# A nanobody against an alphaproteobacterial 8-oxo-dGTP diphosphatase

Target sequence: MYLNVVACILKKNEKILISSRPQNKIFSGFFEFPGGKINPNEFVIEALKREIYEELGVMIDLRSIFFLKSYHVIQRKKKIRLIFFLCLNWFGEIFSKELQEFKWISPLSLNEFKMLKSNDKIINYLLSRSFPTTY

Starting nanobody sequence: QVQLQESGGGLVQAGGSLRLSCAASGSFDDDADMTWYRQAPGKQREWVATMIEYELKLYASSVEGRFTLSRDNAKNTVYLQMNSLKPEDTAVYYCNLERGDRQYWGQGTQVTVSS

Predicted complex (target, then binder):
């Protein structure tokens, strides 16, 4: 029924990474968290690793991955379950593989950016509560 | 207000099995998420497994295929069946319940796997 989508909140020095939508896409100029659809027969963590590598060119450190929250959203008439993980460590240097713009921002500044509406709930979560900074 | 209690830890030889329980004193809602973490002395806490809304089961890659989540609604309890245990699974295991904007933590149960 729901399409499962993983997303990653990469955190460094009290800042989190947001990524612009590629040019020539719907909602160009909006920001989102890196991630994507889980493929058939793919485990969630495999999907997370694959999506982050494809978009950012880094290998996430699996020992630093933590489940945060999941949400149900309707996006373009599709029922989606967004599954958010926190990632505190990775190997390699982040770079844009698809011409997206990356920004490192304080979670307190999220409301200053055009974020996809499907992210409203995770944004409110990040603004309203402490989440783990060390594991 | 919900209180969580883990149980089922103990000493087991490598290759053995244990079943951990996380029992809640209050009722679970349909939208609750239950997560197992573990932490060995001097190591960072590690995510192990999550049951989202009592239906979707997520596992860390280190335990996939060996650990299985299940639940008993009548007892308000989530289980972690741990098979093919390895010495690196040795840790204190904690359960966490998140419902809406509230989190609840258990006190932990020790799992020790000897070679």
């Amino acid at each position: 029924m729901y399409l499962n989508v993983v997303a990653c909140i990469l955190k460094k020095n009290e800042k989190i990474l947001i990524s612009s939508r590629p040019q020539n896409k719907i909602f160009s100029g909006f920001f989102e968290f890196p991630g994507g659809k889980i493929n058939p027969n793919e485990f969630v963590i495999e999907a997370l690793k694959r999506e982050i590598y494809e978009e950012l060119g880094v290998m996430i450190d699996l020992r630093s991955i933590f489940f945060l929250k999941s949400y149900h959203v309707i996006q373009r008439k599709k029922k989606i379950r967004l599954i958010f993980f926190l990632c505190l460590n990775w190997f390699g240097e982040i770079f844009s593989k698809e011409l997206q713009e990356f920004k490192w921002i304080s979670p307190l500044s999220l409301n200053e950016f055009k974020m996809l509406k499907s992210n409203d709930k995770i944004i409110n979560y990040l603004l309203s509560r402490s989440f783990p900074t060390t594991y | 207000q919900v209180q969580l209690q883990e149980s089922g830890g103990g000493l087991v030889q490598a290759g053995g099995s244990l079943r951990l329980s996380c029992a809640a004193s209050g009722s679970f809602d349909d939208d609750a998420d239950m997560t197992w973490y573990r932490q060995a002395p001097g190591k960072q806490r590690e995510w192990v497994a999550t049951m989202i809304e009592y239906e979707l089961k997520l596992y860390a890659s280190s335990v996939e295929g060996r650990f299985t989540l299940s639940r008993d609604n009548a007892k308000n309890t989530v289980y972690l069946q741990m098979n093919s245990l390895k010495p690196e699974d040795t840790a204190v295991y904690y359960c966490n319940l998140e419902r809406g904007d509230r989190q609840y933590w258990g006190q932990g149960t020790q799992v020790t796997v000897s070679s």

The site on this 8-oxo-dGTP diphosphatase centres on a hydrophobic patch, where Phe66, Phe67, Ile83 and Phe85 lie on strands beside helical Val44 and Ile45. The target's Lys69, Ser70, His72, Arg81, Tyr125 and Arg129 offer polar contacts. The starting binder meets the patch with framework Trp47 and CDR2, while CDR1 and CDR3 reach target Lys69.

Numbering runs sequentially along each chain and follows no antibody scheme. All structures and changes in binding here are computed, not measured. Each trial modifies the working design, meaning the best design so far.

## CDR3 and the basic edge of the site

Trial 1 makes two CDR3 substitutions, p.Glu98Tyr and p.Arg102Trp. Binder Glu98 rests against target Lys69 and Tyr125, hydrogen-bonds to Tyr125 and forms a salt bridge with Arg129, which binder Arg102 only grazes. Given this pair, the model would expect diminished binding, and neither is kept.

Tyr98 touches and hydrogen-bonds to target Lys69 but loses the other partners, and Trp102 makes no lasting contact. Removing a negative charge beside two basic residues is a plausible cost, though the substitutions are not separated.

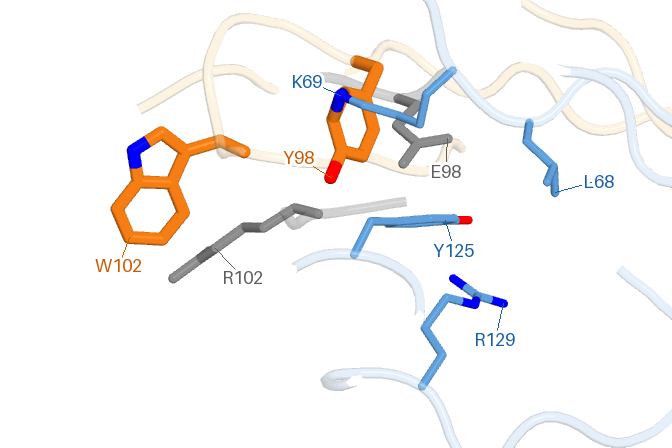
Substitutions p.Glu98Tyr and p.Arg102Trp near target Lys69, Tyr125 and Arg129, with old side chains gray, new ones orange and target residues blue. Throughout, dashed lines are the polar contacts of just the one model drawn; a bond that most other predictions lack is treated as absent in the text.

## CDR2 and CDR1 along the strands

Trial 2 is p.Ile52Tyr, in CDR2, where the isoleucine lies against target Phe67 and Ser70. This variant is predicted to be a far weaker binder than the working design and is dropped. It cannot be placed reliably on the target, so the cause is uncertain. The position may have no suitable room for a hydroxyl at the tip of a rigid ring.

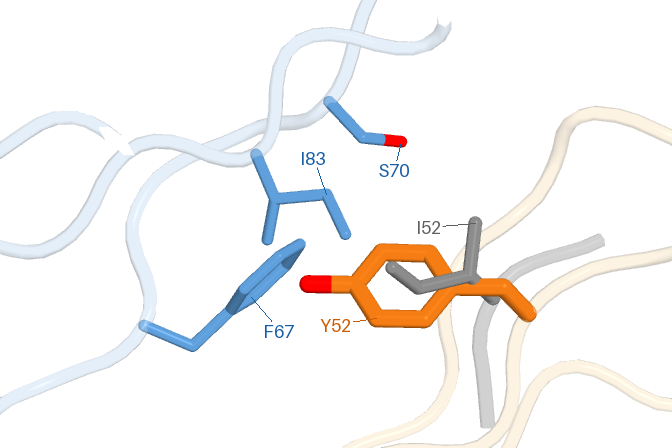
The p.Ile52Tyr variant overlaid on the working design's pose, with target Phe67, Ser70 and Ile83.

Trial 3 tries p.Ile52Leu at the same contact with target Phe67 and Ser70.

annotation // p.Ile52Leu // probably a neutral change in predicted binding.

Leucine keeps both contacts, which suggests that an aliphatic side chain of this size can branch at either point. Ile52 stays.

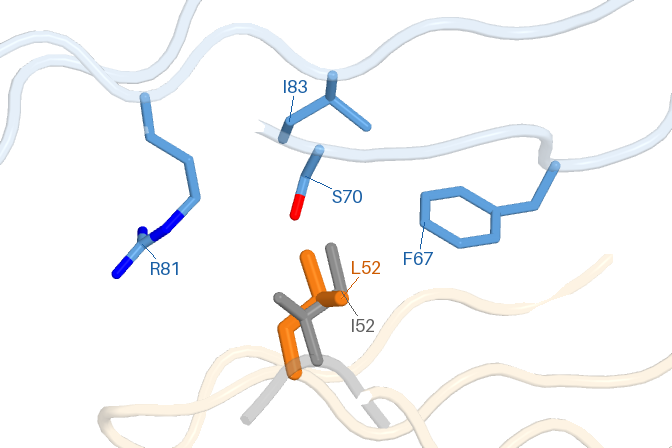
Substitution p.Ile52Leu beside target Phe67, Ser70, Arg81 and Ile83.

Trial 4 combines p.Ile52Thr, p.Leu56Thr and p.Leu58Asp in CDR2. Ile52 touches target Phe67 and Ser70, Leu56 leans on target Arg81, and Leu58 covers target Val44 and Phe67. Given these substitutions, the model would expect greatly diminished binding, and they are discarded.

No dependable binding arrangement emerges. Making three hydrophobic contacts polar probably removes favourable burial, and aspartate would be costly to desolvate against the patch. The share of each is unknown.

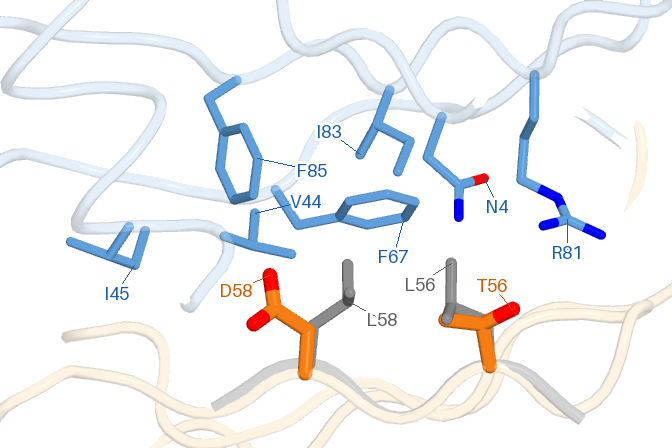
Substitutions p.Leu58Asp and p.Leu56Thr overlaid on the working design's pose, near target Val44, Phe67, Arg81, Ile83 and Phe85.

Trial 5 makes p.Ile52Met, p.Glu53Gln and p.Asp101Thr. Next to Ile52 and its contact with target Phe67, binder Glu53 hydrogen-bonds to target His72 and pairs with Arg81. In CDR3, the backbone of Asp101 bonds to target Arg129. The variant is modelled as a much weaker binder than the working design and is set aside. Its placement is too uncertain to read contacts from. A more flexible residue 52 and the loss of two acids near arginines could each contribute.

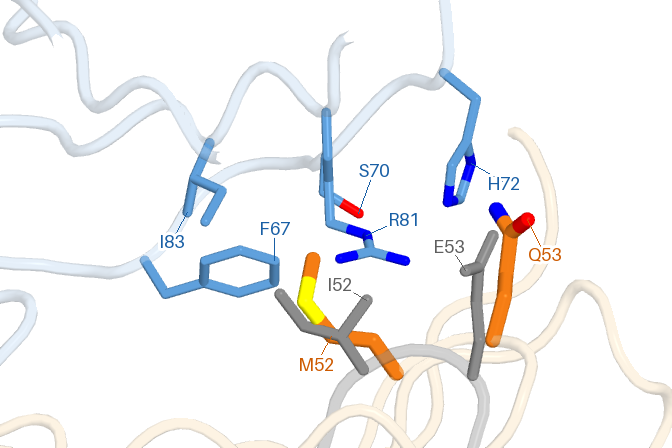
Substitutions p.Ile52Met and p.Glu53Gln with target Phe67, Ser70, His72, Arg81 and Ile83.

Trial 6 is p.Tyr54Thr, at a CDR2 residue with no consistent target contact.

annotation // p.Tyr54Thr // predicted binding probably unchanged.

Threonine finds no partner either, which likely explains why the ring is dispensable. The working design is unchanged.

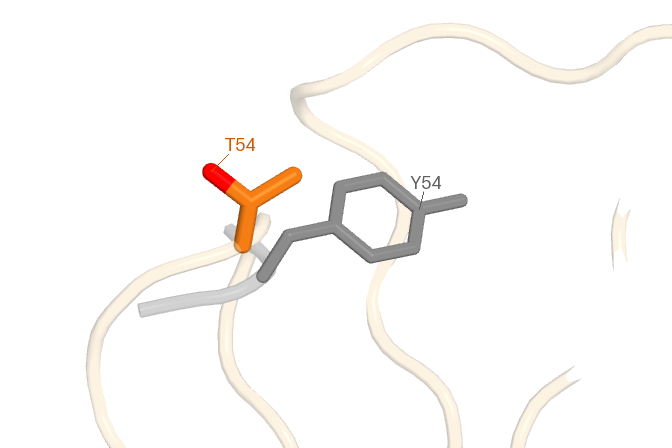
Substitution p.Tyr54Thr, with no target residue close enough to draw.

Trial 7 joins p.Leu56Gln and p.Tyr59His in CDR2 with p.Gln103Asn in CDR3. Leu56 rests on target Arg81, whereas Tyr59 only brushes target Ile45, and Gln103 skims target Tyr125 and Arg129. Given all three, the model would expect sharply diminished binding, so none is retained. The variant has no trustworthy position on the target. Leu56 had the firmest contact of the three, making polarity there the leading suspect, though this is not isolated.

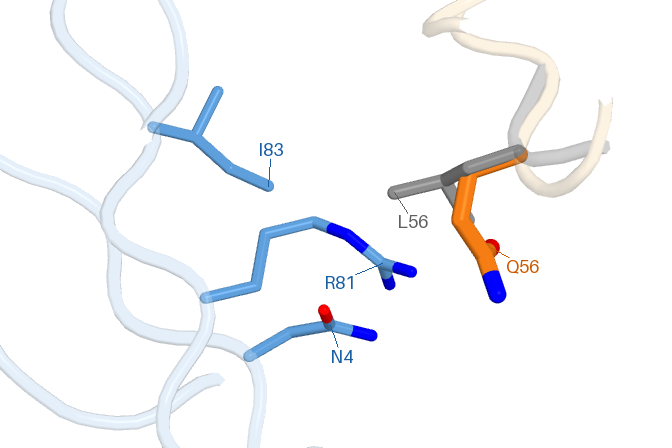
Substitution p.Leu56Gln overlaid on the working design's pose, with target Asn4, Arg81 and Ile83.

Trial 8 is p.Asp33Asn in CDR1, where the aspartate touches target Phe67 and forms a salt bridge with Lys69. The variant is no different from the working design in predicted binding, and Asp33 stays.

Asn33 keeps the ring contact but loses the salt bridge, and binder Glu98 leaves target Tyr125. New hydrogen bonds may compensate, running from binder Tyr37 to the backbone of target Phe67, and from the backbones of binder Gly100 and Asp101 to target Lys69 and Ser130.

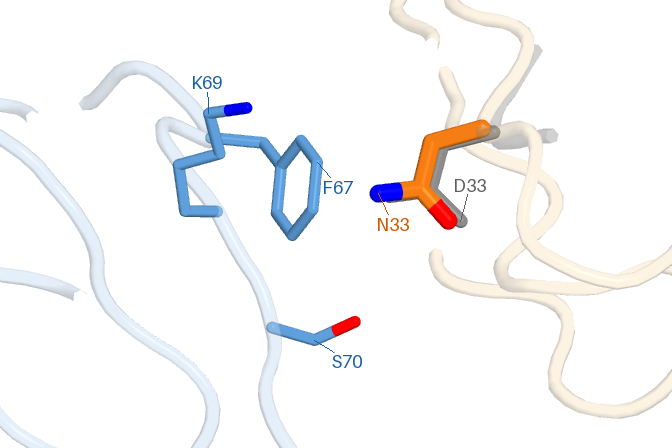
Substitution p.Asp33Asn beside target Phe67, Lys69 and Ser70.

## CDR2 near target Val44, and the surrounding loops

Trial 9 is p.Leu58Val, shortening the CDR2 side chain that covers target Val44 and Phe67.

annotation // p.Leu58Val // probably a better binder, as modelled.

The variant becomes the working design. Val58 keeps target Val44 and releases Phe67. Elsewhere, binder Asp33 gains a hydrogen bond to target Ser70, and binder Glu53 and Ser61 settle against target His72 and Leu62. Some contacts go, including that of binder Trp47 with target Ile45. The smaller side chain may let the whole binding face seat differently.

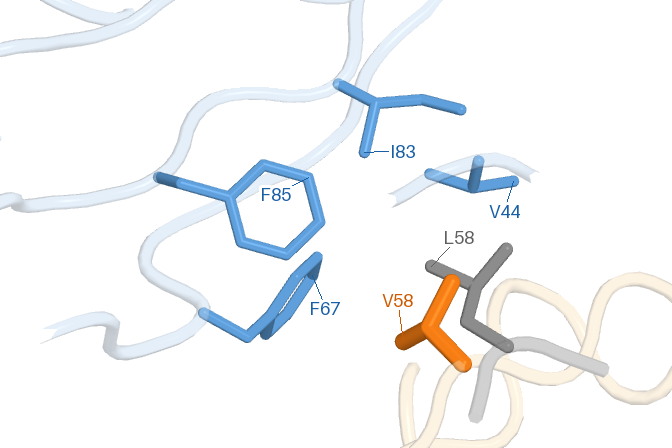
Substitution p.Leu58Val among target Val44, Phe67, Ile83 and Phe85.

Trial 10 pairs p.Leu56Phe with p.Glu98Asp. In the working design, Leu56 touches target Arg81 and Glu98 forms a salt bridge with target Arg129. Given this pair, the model would expect improved binding, and both are carried forward.

Phe56 spreads across target Asn4, Val44, Arg81 and Ile83. Asp98 lies against target Lys69 and hydrogen-bonds to Tyr125. Binder Asp33 regains its salt bridge to target Lys69, while binder Glu53 loses its own to target Arg81. The ring's broader coverage is an appealing explanation, but the shorter acid may also help.

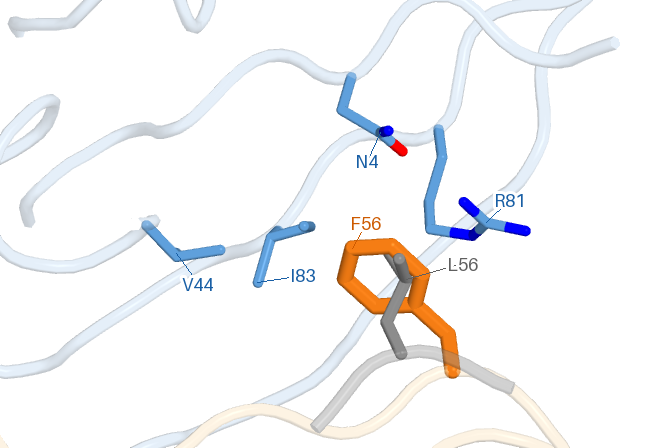
Substitution p.Leu56Phe with target Asn4, Val44, Arg81 and Ile83.

Trial 11 makes p.Val58Leu and p.Arg102Val. Val58 now sits on target Val44 and Phe85, and Arg102 grazes target Ser130. This variant is computed to be a weaker binder than the working design and is not kept.

Leu58 contacts target Val44, Phe67 and Ile83, while Val102 scarcely reaches target Arg129. Binder Phe56 loses target Val44, and binder Trp47 loses target Ile65. Leucine may disturb its neighbours in this combination, although the loss cannot be assigned to it alone.

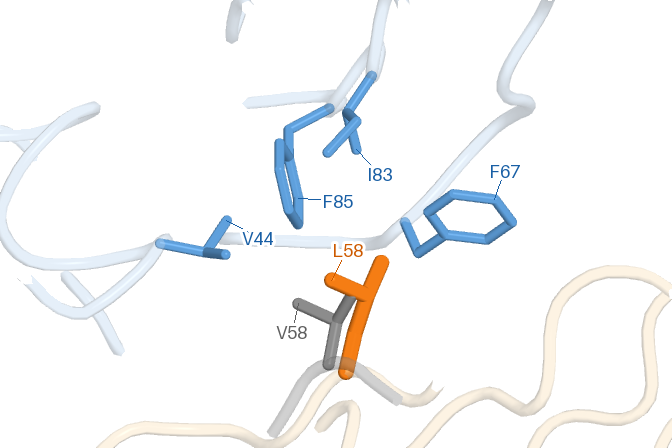
Substitution p.Val58Leu beside target Val44, Phe67, Ile83 and Phe85.

Trial 12 combines p.Asp30Thr with p.Arg102Val. Asp30, in CDR1, has no regular partner, and Arg102 has only its marginal contact with target Ser130.

annotation // p.Asp30Thr, p.Arg102Val // probably neutral for predicted binding.

Neither new residue holds a contact, and binder Gln103 loses a hydrogen bond to the backbone of target Ser130. Both positions appear peripheral, so Val102 alone is unlikely to explain trial 11. Neither substitution is adopted.

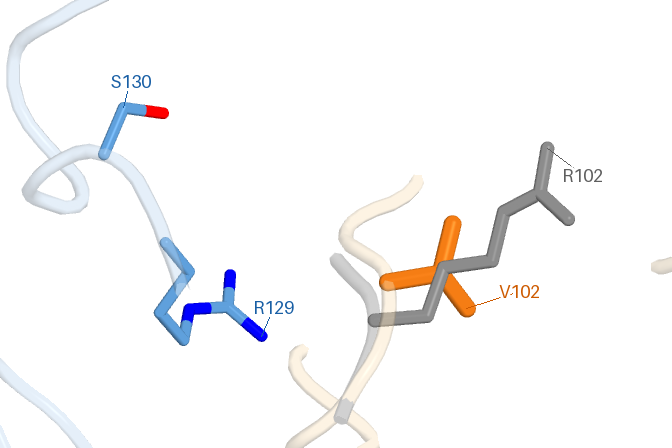
Substitution p.Arg102Val near target Arg129 and Ser130.

Trial 13 is p.Glu55Gly in CDR2. Glu55 pairs with target Arg81 in the starting design but has no stable contact in the working design. Given this substitution, the model would expect essentially unaltered binding. Glycine makes no lasting contact either, so there is apparently little to lose. Glu55 remains.

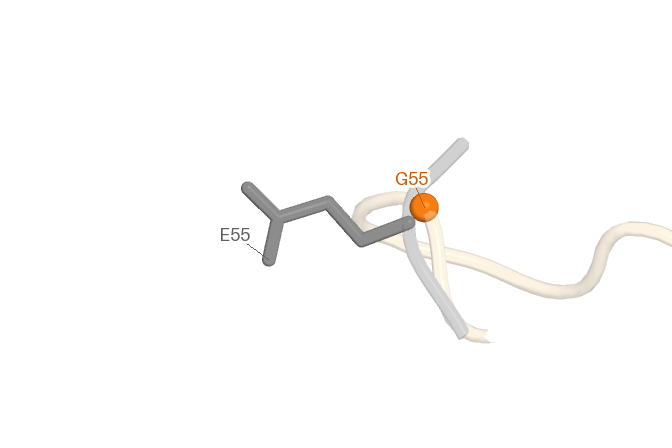
Substitution p.Glu55Gly, with no target residue near enough to show.

## The loops around target Phe67, Lys69 and His72

Trial 14 makes p.Ile52Phe and p.Asp98Phe. Ile52 lies on target Phe67 and Ser70, while Asp98 touches target Lys69 and hydrogen-bonds to Tyr125. The variant is predicted to bind far more weakly than the working design and is dropped.

Each ring touches the same residues as its predecessor. However, Phe98 cannot supply the charge or the hydrogen bond, and binder Asp33 loses its salt bridge to target Lys69. Depriving that lysine of acidic neighbours is a possible cause, as is the packing lost by binder Trp47 and Val58.

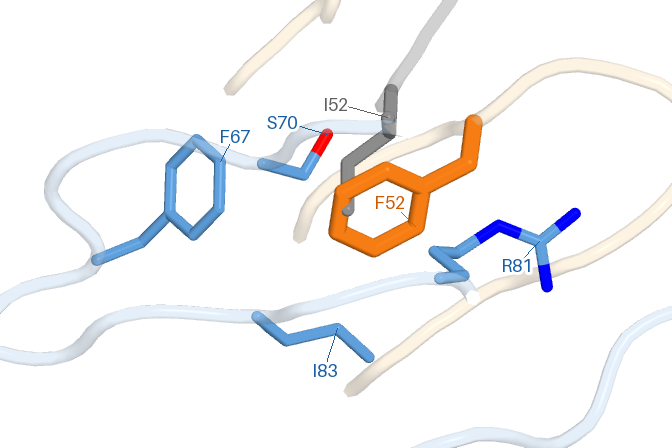
Substitution p.Ile52Phe with target Phe67, Ser70, Arg81 and Ile83.

Trial 15 groups p.Tyr54Thr, p.Glu55Gly and p.Val58Leu. Of these CDR2 residues, only Val58 has persistent contacts, with target Val44 and Phe85.

annotation // p.Tyr54Thr, p.Glu55Gly, p.Val58Leu // probably neutral in the model.

Leu58 again meets target Val44, Phe67 and Ile83, Thr54 brushes target His72 and Arg81, and Gly55 stays free. Binder Ser61 gains target Ile45, while binder Phe56 loses target Asn4. Set beside trials 9 and 11, this suggests that valine's advantage depends on the rest of the loop. The working design stands.

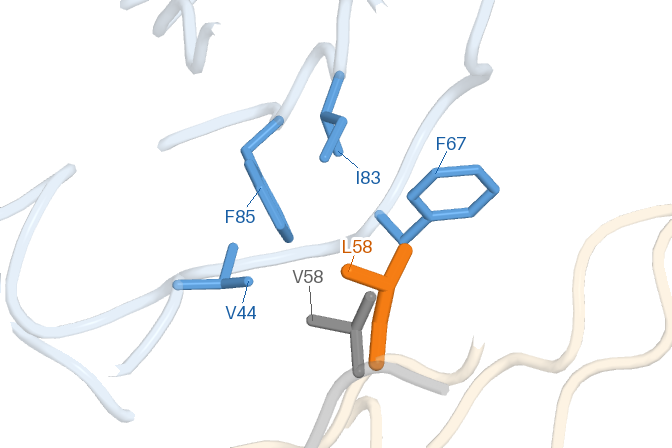
Substitution p.Val58Leu near target Val44, Phe67, Ile83 and Phe85.

Trial 16 is p.Ile52Phe alone, at the contact with target Phe67 and Ser70. Given this substitution, the model would expect binding to stay about the same, and Ile52 is retained.

Phe52 keeps both partners and adds target Ile83, and binder Glu53 recovers its salt bridge to target Arg81. In an apparent trade, binder Phe56 and Val58 lose target Val44 and Phe85, respectively. The loss in trial 14 therefore points to p.Asp98Phe or to the combination. The result also implicates the tyrosine hydroxyl in trial 2, although that trial uses an earlier design.

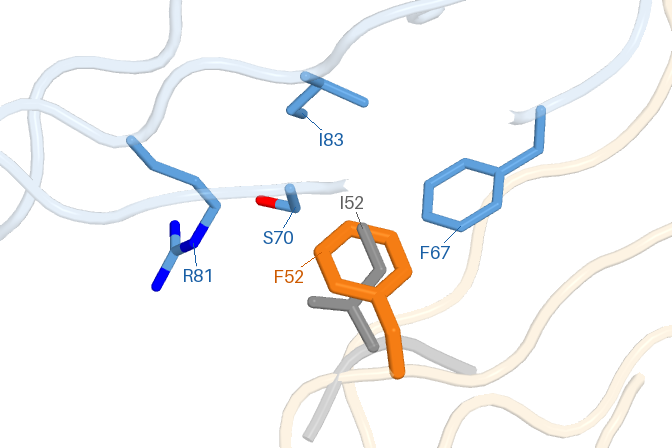
Substitution p.Ile52Phe among target Phe67, Ser70, Arg81 and Ile83.

Trial 17 combines p.Asp31Ala in CDR1 with p.Glu53Arg and p.Tyr54Thr in CDR2. Glu53 hydrogen-bonds to target His72, and the other two lack consistent contacts. The variant is predicted to be a stronger binder than the working design and replaces it.

Arg53 both hydrogen-bonds to and lies against target His72, while Ala31 and Thr54 remain unengaged. Binder Ile52 gains target Arg81, binder Asp33 trades its salt bridge with target Lys69 for a hydrogen bond to Ser70, and CDR3 loses hydrogen bonds to target Tyr125 and Ser130. Arginine's long side chain may fit the histidine better, but no trial isolates it.

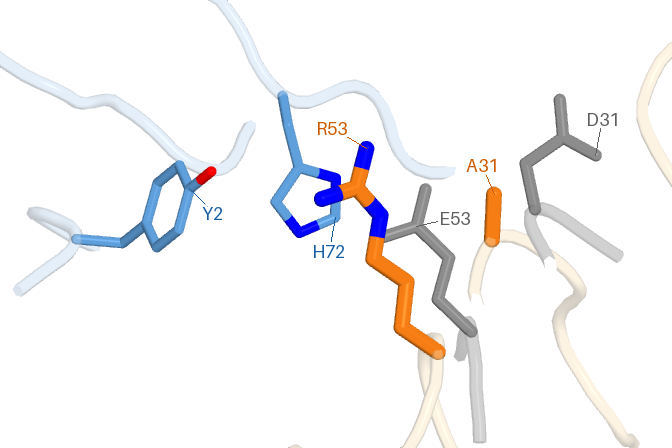
Substitutions p.Glu53Arg and p.Asp31Ala with target Tyr2 and His72.

Trial 18 is p.Gly100Tyr in CDR3, where the glycine backbone hydrogen-bonds to target Lys69.

annotation // p.Gly100Tyr // probably no change in computed binding.

Tyr100 holds no contact, and binder Glu55 loses a salt bridge to target Arg81 that has re-formed in the working design. The contacts do not explain why these losses are tolerated. Gly100 stays.

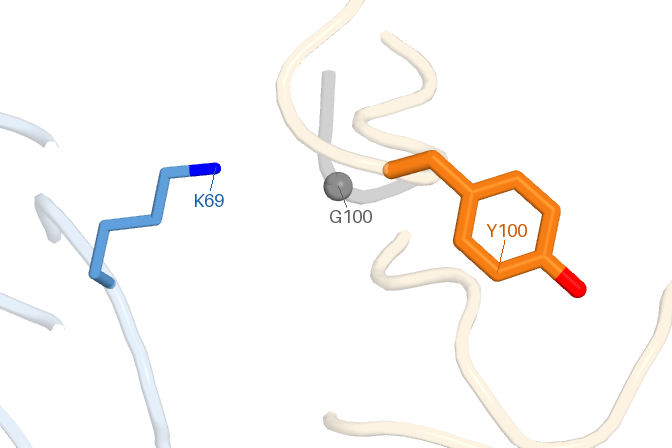
Substitution p.Gly100Tyr beside target Lys69.

## The whole interface

The best design is that of trial 17, carrying p.Asp31Ala, p.Glu53Arg, p.Tyr54Thr, p.Leu56Phe, p.Leu58Val and p.Glu98Asp. It is predicted to bind far better than the starting nanobody, and its interface is modelled with confidence.

Final sequence: QVQLQESGGGLVQAGGSLRLSCAASGSFDDAADMTWYRQAPGKQREWVATMIRTEFKVYASSVEGRFTLSRDNAKNTVYLQMNSLKPEDTAVYYCNLDRGDRQYWGQGTQVTVSS

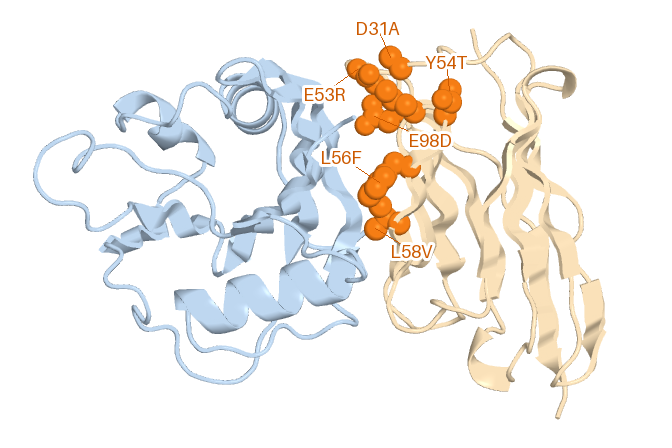
The final complex, with the target pale blue, the binder pale orange and side chains that differ from the start as orange spheres.

The predictions favor hydrophobic cover over the target's Phe67 and Val44 patch. Binder Trp47 spans target Ile45, Ile65, Phe66, Phe67 and Phe85, and binder Thr50 also meets target Phe67, though neither is varied here. Binder position 52 accepts isoleucine, leucine or phenylalanine. Position 58 generally does best with valine, and phenylalanine at 56 is favored when introduced with aspartate at 98.

At the polar rim, the predictions favor an acid at binder position 98 near target Lys69 and, as part of a combined change, arginine at 53 against target His72. Binder position 33 tolerates aspartate or asparagine, and positions 30, 54, 55, 100 and 102 appear permissive for at least some substitutions.

The predictions argue against tyrosine at binder position 52, and against combinations that put an aromatic ring at 98, make the hydrophobic contacts at 52, 56 and 58 polar, or join methionine at 52 with neutral replacements for the acids at 53 and 101.